# Substitutions in a minibinder against a bacterial SET domain-containing protein

Target sequence: MPRQYLRYTWVSPKLKSGKSVIHGDGVFADQKIAEGEKVMEFGGELVSREHAFSGNYRSRSIWMVEKDLFSALPKADTQISLDENLNHSCDANTWLEDEVTLTARREIEPGEEITLDQGTWNFEDSAYTDNKEQCSCGAVTCRHILTENDWKILDVQERYRGHFHPMLQKAIDAS

Starting minibinder, 73 residues: MRLFLGFYLKKLPKFSHEQMKDLAREVRREYGLSSPSAQAKMDAAIDAMTPDPEVAERFKAILREVVEEARAQ

The predicted pose of the binder on its target:
């Protein structure tokens, strides 16, 4: 049987939205989250790349599942999807367990912002400006400039070993 | 989450005016574009990635309007 994907992102009841010091709105722990605990499973309508980027889908809901398969919510669907507020950190406290599953990389305390390093899943989109591709996450290991090639950086590979998007992890393992 | 701007710019000639305006709001929200230098780099990215120069110019004009609207707020 092929993998079954959710129609809407599942979000742990321990998470809530809030104002981010990193960027705009964010996702925060409302309770302690154990290392390895599942925090999100991304969901949406499964569509081709052409349809995902047609302008008819919510831009922050778009997630790559496979090369030409994306999870996305139609603009007409007004259901709240907390993953749209998920922000980047160069020393993230979550990582990927598979192409859609986010788990805690370490124990997370109440009040901490939930973050995911875009270097573990972004490898195709090179669009950027100074303001957004310059990272202000505050991590000691902050890369300062974020690119679609961050997955190639050895320190990034070591930090998230085994927890990259499967397409990226395969590329890393083959090198 | 992150805006896949490059993928959108490739499809921009197929967007309606309202879709362009919606995208411009997301671009402004994601990238800020408060300085002339940031705006110039965004203009260059739009020119490089948008297939039709007339569409690129239209989108840049819409984006400038959206940036000005955000400053007035």
């Amino acid at each position: 049987m092929p993998r079954q994907y959710l129609r809407y992102t599942w979000v742990s009841p321990k998470l809530k939205s809030g104002k981010s010091v990193i960027h705009g709105d964010g996702v925060f722990a409302d309770q302690k989250i154990a290392e390895g605990e599942k925090v999100m499973e991304f969901g949406g309508e499964l569509v081709s790349r052409e349809h995902a980027f047609s302008g008819n889908y919510r831009s922050r809901s778009i997630w790559m599942v496979e090369k030409d398969l994306f999870s996305a919510l139609p603009k007409a669907d007004t259901q709240i999807s907390l993953d749209e507020n998920l922000n980047h950190s160069c020393d993230a406290n979550t990582w990927l367990e598979d192409e859609v599953t986010l788990t805690a990389r370490r124990e997370i305390e109440p009040g901490e912002e939930i973050t995911l390093d875009q270097g573990t899943w972004n490898f195709e989109d090179s669009a950027y400006t100074d303001n957004k591709e310059q990272c202000s996450c505050g991590a000691v290991t902050c890369r300062h400039i974020l690119t679609e090639n961050d997955w190639k950086i050895l320190d990034v590979q070591e930090r998230y070993r085994g927890h990259f998007h499967p397409m990226l992890q395969k590329a890393i393992d083959a090198s | 989450m992150r805006l896949f701007l490059g993928f959108y710019l490739k499809k921009l000639p197929k967007f309606s005016h309202e879709q362009m305006k919606d995208l411009a709001r997301e671009v402004r929200r994601e990238y800020g574009l408060s300085s002339p230098s940031a705006q110039a780099k965004m203009d260059a990215a739009i020119d490089a990635m948008t297939p039709d120069p007339e569409v690129a110019e239209r989108f840049k004009a819409i984006l400038r309007e959206v940036v000005e609207e955000a400053r007035a707020q």

The site consisted mostly of target helices and loops. In the starting complex, the binder's N-terminal loop lay against target F42, I62, W63 and W121, while its first helix covered target E50 and F53. The next loop rested on target S54 and G55, and the second helix faced target N56, R60, K75 and K132. All structures, and the binding outcomes judged from their interfaces, were computed rather than measured.

## A38M

Predicted affinity fell sharply with A38M. In the binder's third helix, A38 had only grazed target N131, yet the methionine variant could not be placed on the target with confidence. The loss of so slight a contact did not explain the result, and the starting design remained the current lead.

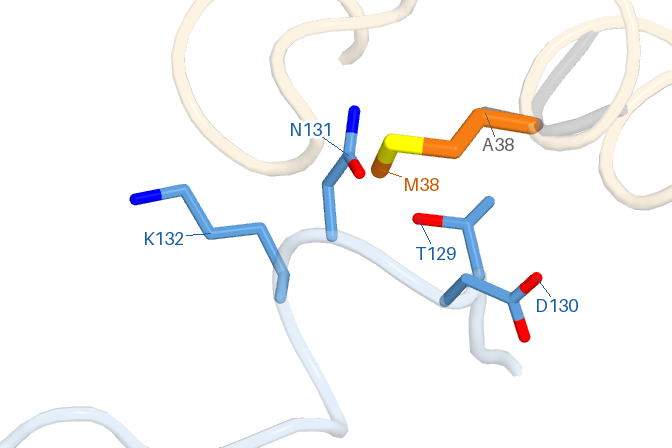
A38M overlaid on the earlier pose, with the old side chain in gray, the new one in orange and target T129, D130, N131 and K132 in blue. Here and below, any dashes link polar atoms that lie close in one sampled model; some don't hold up in repeat predictions, and the text doesn't count them.

## E30R

The E30R variant ranked far lower than the start and was dropped. Binder E30, in helix 2, had formed a salt bridge with target R60 and a hydrogen bond involving backbone with target K132. Arginine gave no reliable pose, probably because it turned attraction to that basic patch into repulsion.

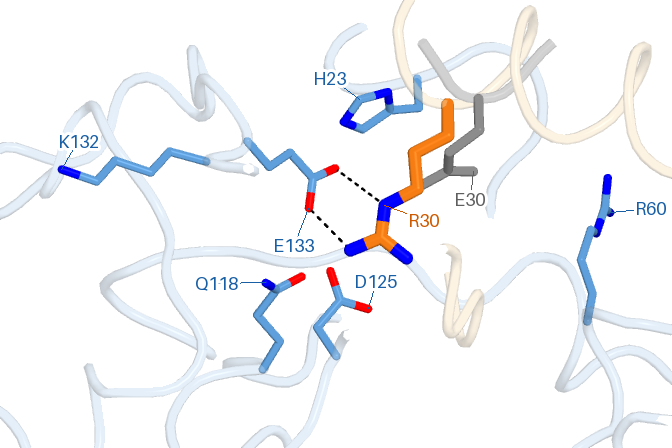
E30R with target R60, K132 and E133.

## Q19A

By the model, Q19A made the binder much less likely to bind, and it was not kept. The helix 2 glutamine had hydrogen-bonded to target N56. Alanine has no polar side chain to offer there, which may be why the variant's placement became uncertain.

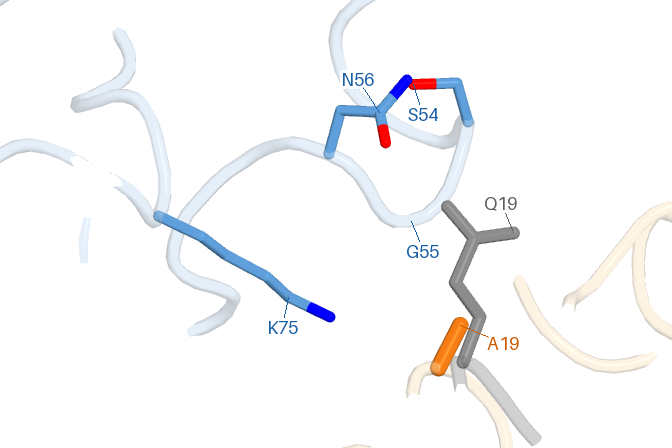
Q19A beside target S54, G55 and N56.

## F7P

With F7P, predicted affinity rose, and this variant became the current lead. Near the start of binder helix 1, phenylalanine had touched target R49, F53 and E124; proline touched only F53. Target D125 gained a salt bridge with binder K10 while losing its contacts with binder F4 and G6, and binder Q19 lost its bond to target N56. Proline often suits the first turn of a helix, so a better local backbone shape may have outweighed the losses.

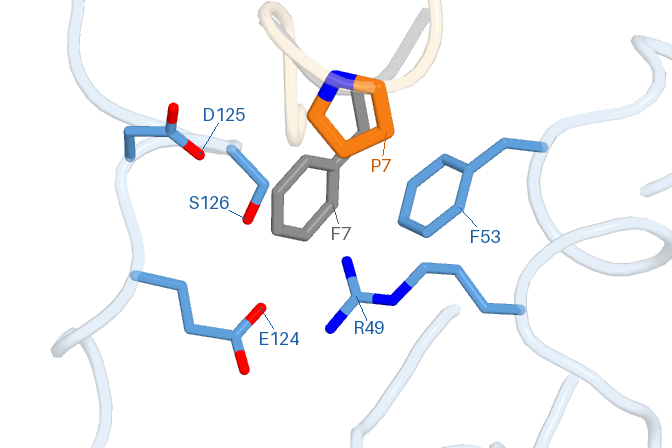
F7P with target R49, F53, E124 and D125.

## Q19H

The ranking was essentially unchanged by Q19H, so glutamine stayed. In the current lead, binder Q19 hydrogen-bonded to the backbone of target S54. Histidine instead lay against target G55 and bonded to N56. Together with the alanine result, this suggested that the position needed a hydrogen-bonding side chain but allowed some choice of partner.

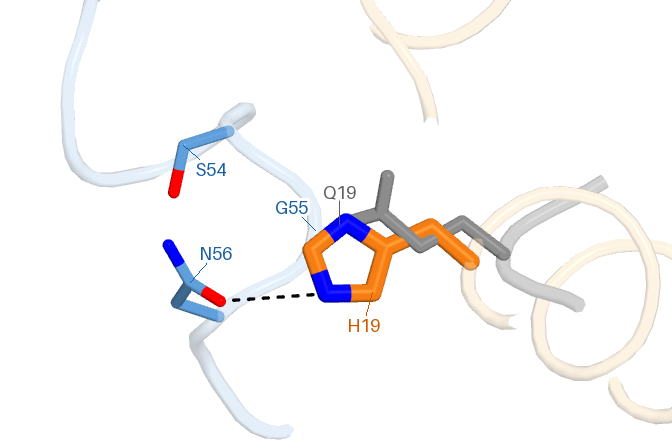
Q19H next to target S54, G55 and N56.

## E26D

E26D left predicted affinity about where it was and was not adopted. The shorter acid in binder helix 2 exchanged a hydrogen bond to target S59 for a salt bridge with target K75. The pose shifted, bringing binder L3 onto target S59 and binder F4 onto target Y128, while binder M1 and R2 left target W121. The gains and losses appeared to cancel.

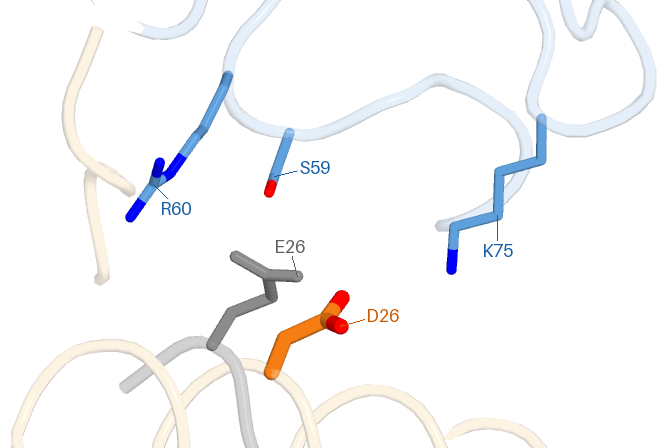
E26D among target S59, R60 and K75.

## M1E

A steep fall in predicted affinity followed M1E. Binder M1 had nestled among target F42, W63, L86 and W121, with backbone hydrogen bonds to target R60 and E84. The glutamate variant had no dependable pose and was set aside. Burying a charge in this hydrophobic pocket, close to an acidic target residue, was probably too costly.

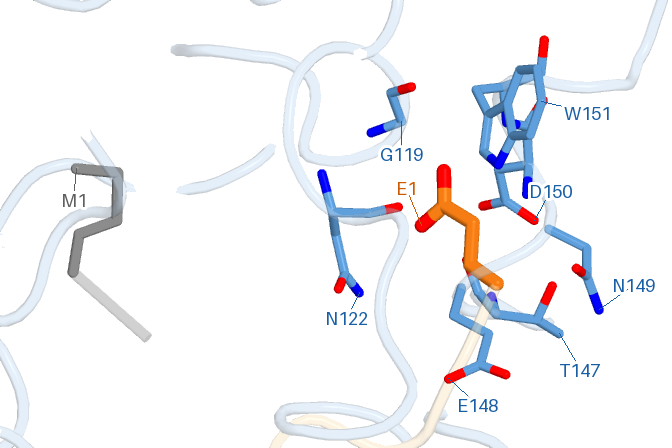
M1E superimposed on the earlier pose, with target G119, N122, D150 and W151.

## R29P

R29P ranked far below the current lead, with no trustworthy placement on the target. Binder R29 had made no consistent target contact, so the likely cause lay within the binder. Proline lacks the backbone amide hydrogen needed this far into a helix, and it may have distorted helix 2 just ahead of binder E30 and Y31.

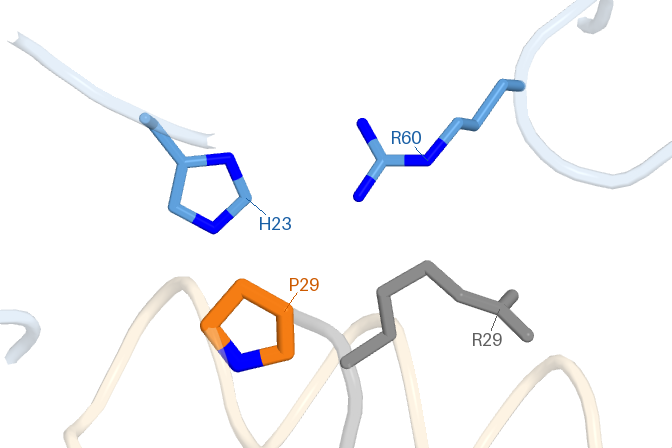
R29P laid over the earlier pose, with target H23 and R60.

## A38V

The model found the A38V variant about as likely to bind as the current lead, and alanine was retained. Binder A38 had brushed target N131, whereas valine made no lasting contact. Binder R2 also left target W121, and the salt bridge from binder K10 to target D125 disappeared, suggesting that neither interaction was essential.

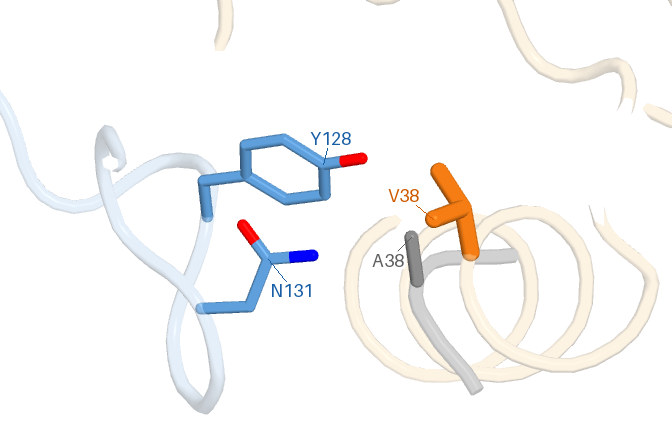
A38V with target Y128 and N131.

## F15L

Predicted affinity dropped heavily with F15L, which was discarded. From the loop between the binder's first two helices, F15 had rested on target S54 and G55. With leucine, the model could not settle on a complex. A flat ring may cover these small residues and their exposed backbone better than a branched side chain can.

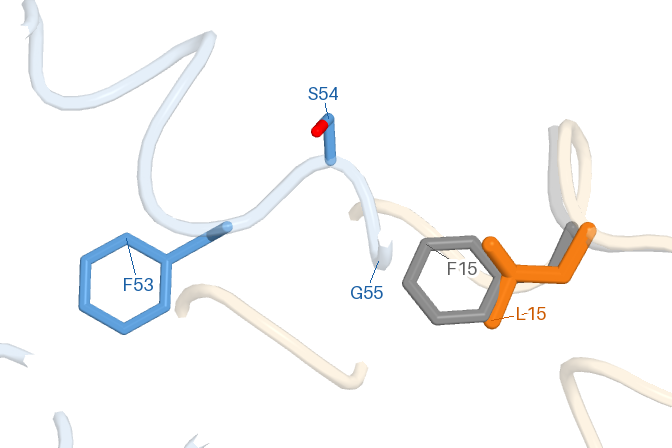
F15L overlaid on the earlier pose, beside target F53, S54 and G55.

## M1L

M1L ranked higher and joined F7P in the current lead. Leucine kept methionine's packing against target W63 and L86, though not against F42 or W121 in this model. It still hydrogen-bonded to target R60 and E84 and added a backbone pairing with target D83. Elsewhere, binder K11 gained a salt bridge with target E50. Unlike glutamate, leucine preserved the hydrophobic character of the terminus, and its shape may have seated the backbone better.

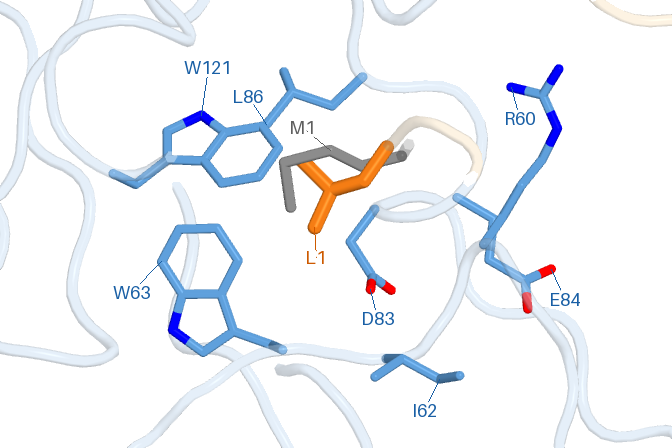
M1L with target R60, W63, D83, E84, L86 and W121.

## D22Y

D22Y left the binder less likely to bind, by the model, and was not carried forward. In helix 2, aspartate had only just reached target K75. Tyrosine lay against that lysine and hydrogen-bonded to the backbone of target S59, but binder R29 now sat near the like charge of target R60. That repulsion, or the removal of an acid facing a basic surface, may have outweighed the added contacts.

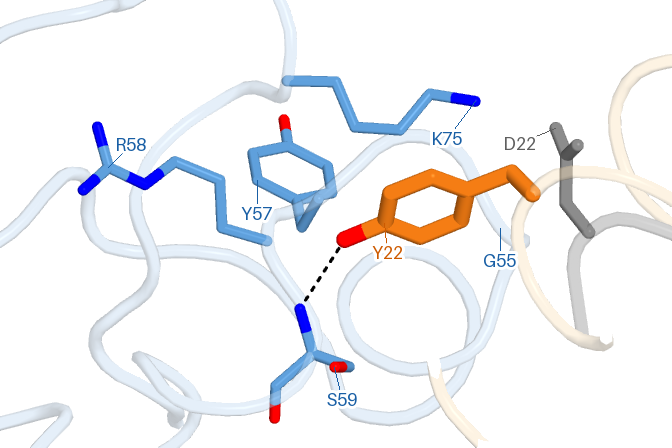
D22Y near target Y57, R58, S59 and K75.

## K11Y

Predicted affinity rose with K11Y, giving a current lead of M1L+F7P+K11Y. The helix 1 lysine had both packed and paired its charge with target E50. Tyrosine gave up the salt bridge but covered target E50 and F53 together, and the broader aromatic surface plausibly repaid the loss. Binder L3, F4 and Q19 also gained contacts with target S59, N122 and N56, respectively, while binder Y8 left S59.

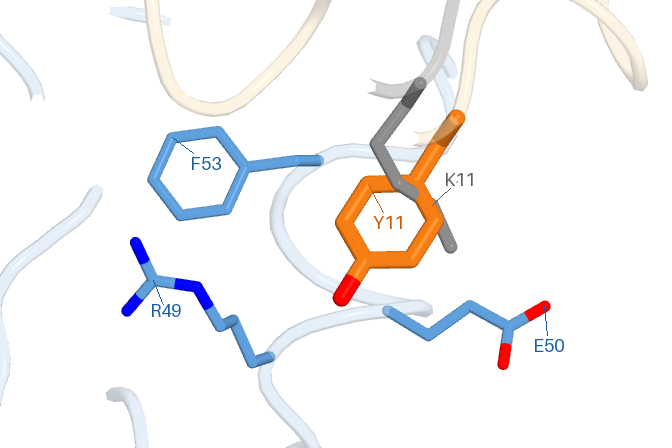
K11Y beside target R49, E50 and F53.

## E30D

The E30D variant ranked lower, so glutamate stayed. Aspartate preserved the salt bridge with target R60 but lost the hydrogen bond to target K132. Binder L1 also lost its packing against target L86, and binder E26 its salt bridge with target K75. Charge alone seemed insufficient at position 30, where glutamate's extra reach probably helped it serve both partners.

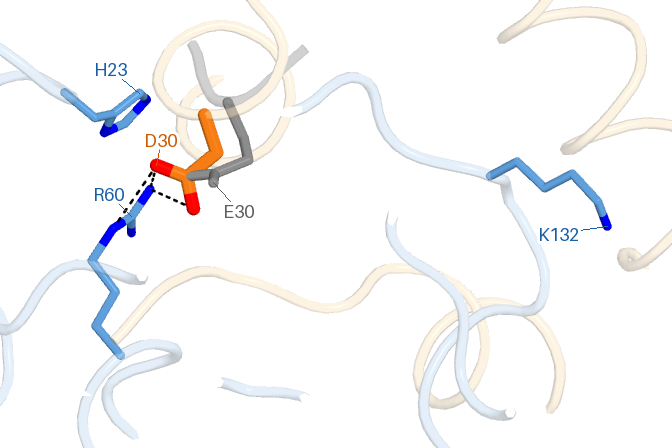
E30D with target H23, R60 and K132.

## Y8L

With Y8L, the model judged binding far less likely, and the substitution was rejected. Both side chains packed against target F53 from binder helix 1, so the direct contact did not explain the drop. Contacts changed elsewhere: alongside some gains, binder F4 left target N122, and binder Q19 and E26 lost hydrogen bonds to target S54 and S59. The tyrosine may have helped align the wider interface.

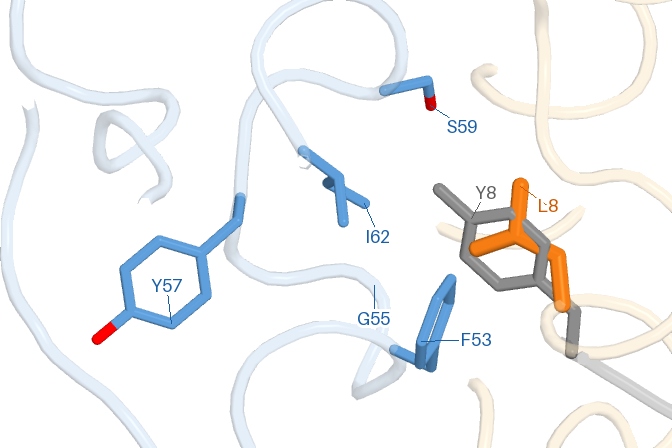
Y8L among target F53, Y57, S59 and I62.

## Y8T

Y8T lowered predicted affinity, leaving the current lead in place. Threonine scarcely reached target F53, on which tyrosine had rested. Binder F4 picked up contact with that ring and binder R2 with target W121, while binder L3 left target S59. Such repacking may have made the penalty milder than for leucine, but neither replacement matched the aromatic residue.

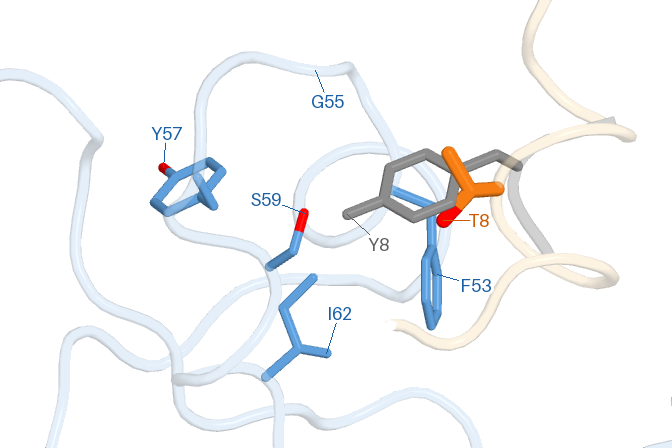
Y8T with target F53, G55, S59 and I62.

## F15L

Made in the M1L+F7P+K11Y background, F15L again ranked far lower and was dropped. This time leucine could be placed, and it touched target S54 but not G55, whereas phenylalanine had spanned both. This supported the idea that the target loop favored a broad, flat partner.

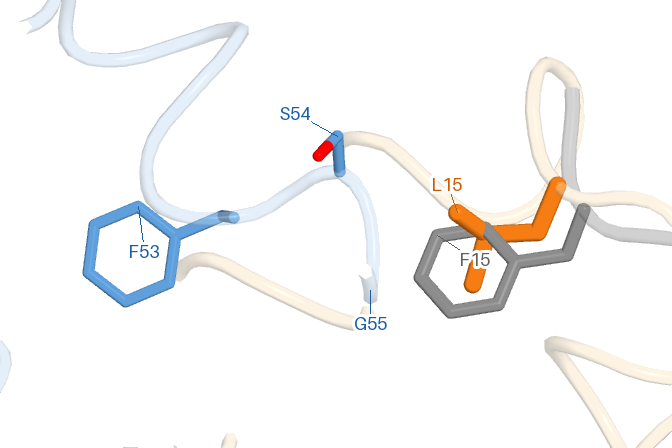
F15L next to target F53, S54 and G55.

## A38W

Predicted affinity held roughly steady with A38W, which was not retained. Neither alanine nor tryptophan made a persistent target contact, although binder F4 gained one with target Q118. Since both valine and tryptophan were tolerated, bulk alone could not account for the A38M result, which may have depended on the starting background.

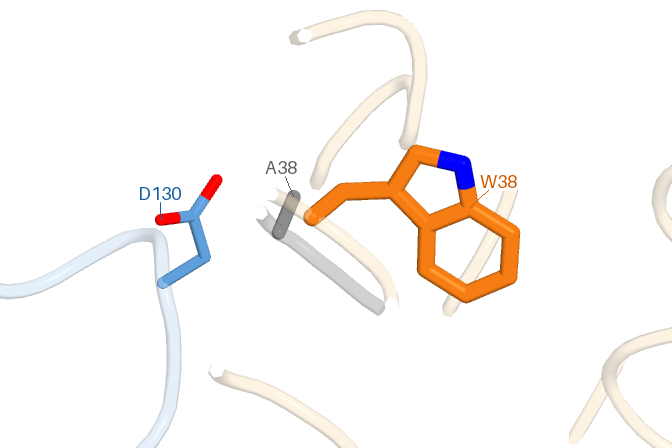
A38W with target D130.

## The resulting design and the target's preferences

The best design overall was M1L+F7P+K11Y. It ranked far higher than the start, and its interface was predicted with confidence.

Final sequence: LRLFLGPYLKYLPKFSHEQMKDLAREVRREYGLSSPSAQAKMDAAIDAMTPDPEVAERFKAILREVVEEARAQ

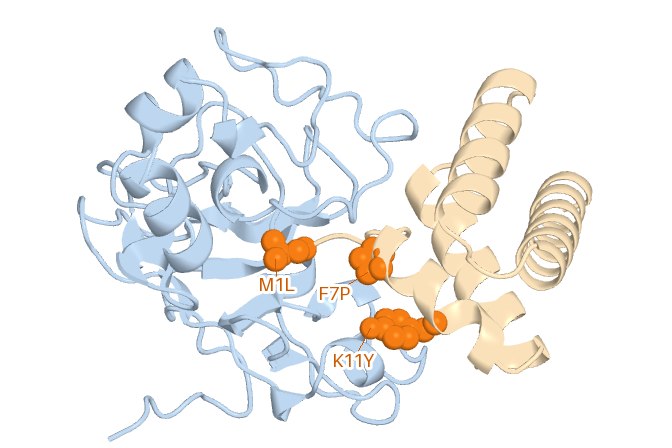
The whole final complex, with the target in pale blue, the binder in pale orange and the M1L+F7P+K11Y side chains as orange spheres.

At the binder's N-terminus, the predictions favored a hydrophobic residue, with leucine ahead of methionine. In the final complex, binder L1 packed against target W63, L86 and W121 and paired its backbone with target R60, D83 and E84. Around target F53, they favored proline at binder position 7 and tyrosines at 8 and 11. The adjoining target stretch from S54 to N56 was best served by phenylalanine at binder position 15 and a hydrogen-bonding residue, glutamine or histidine, at 19.

Toward the target's basic residues, the predictions favored acids on binder helix 2: glutamate at 30 for target R60 and K132, and either glutamate or aspartate at 26 near target K75. Binder position 38 offered no gain. The changes to avoid, by the model, were an acid at binder position 1, loss of the ring at 8 or 15, alanine at 19, tyrosine at 22, proline at 29, and a shorter or positively charged side chain at 30.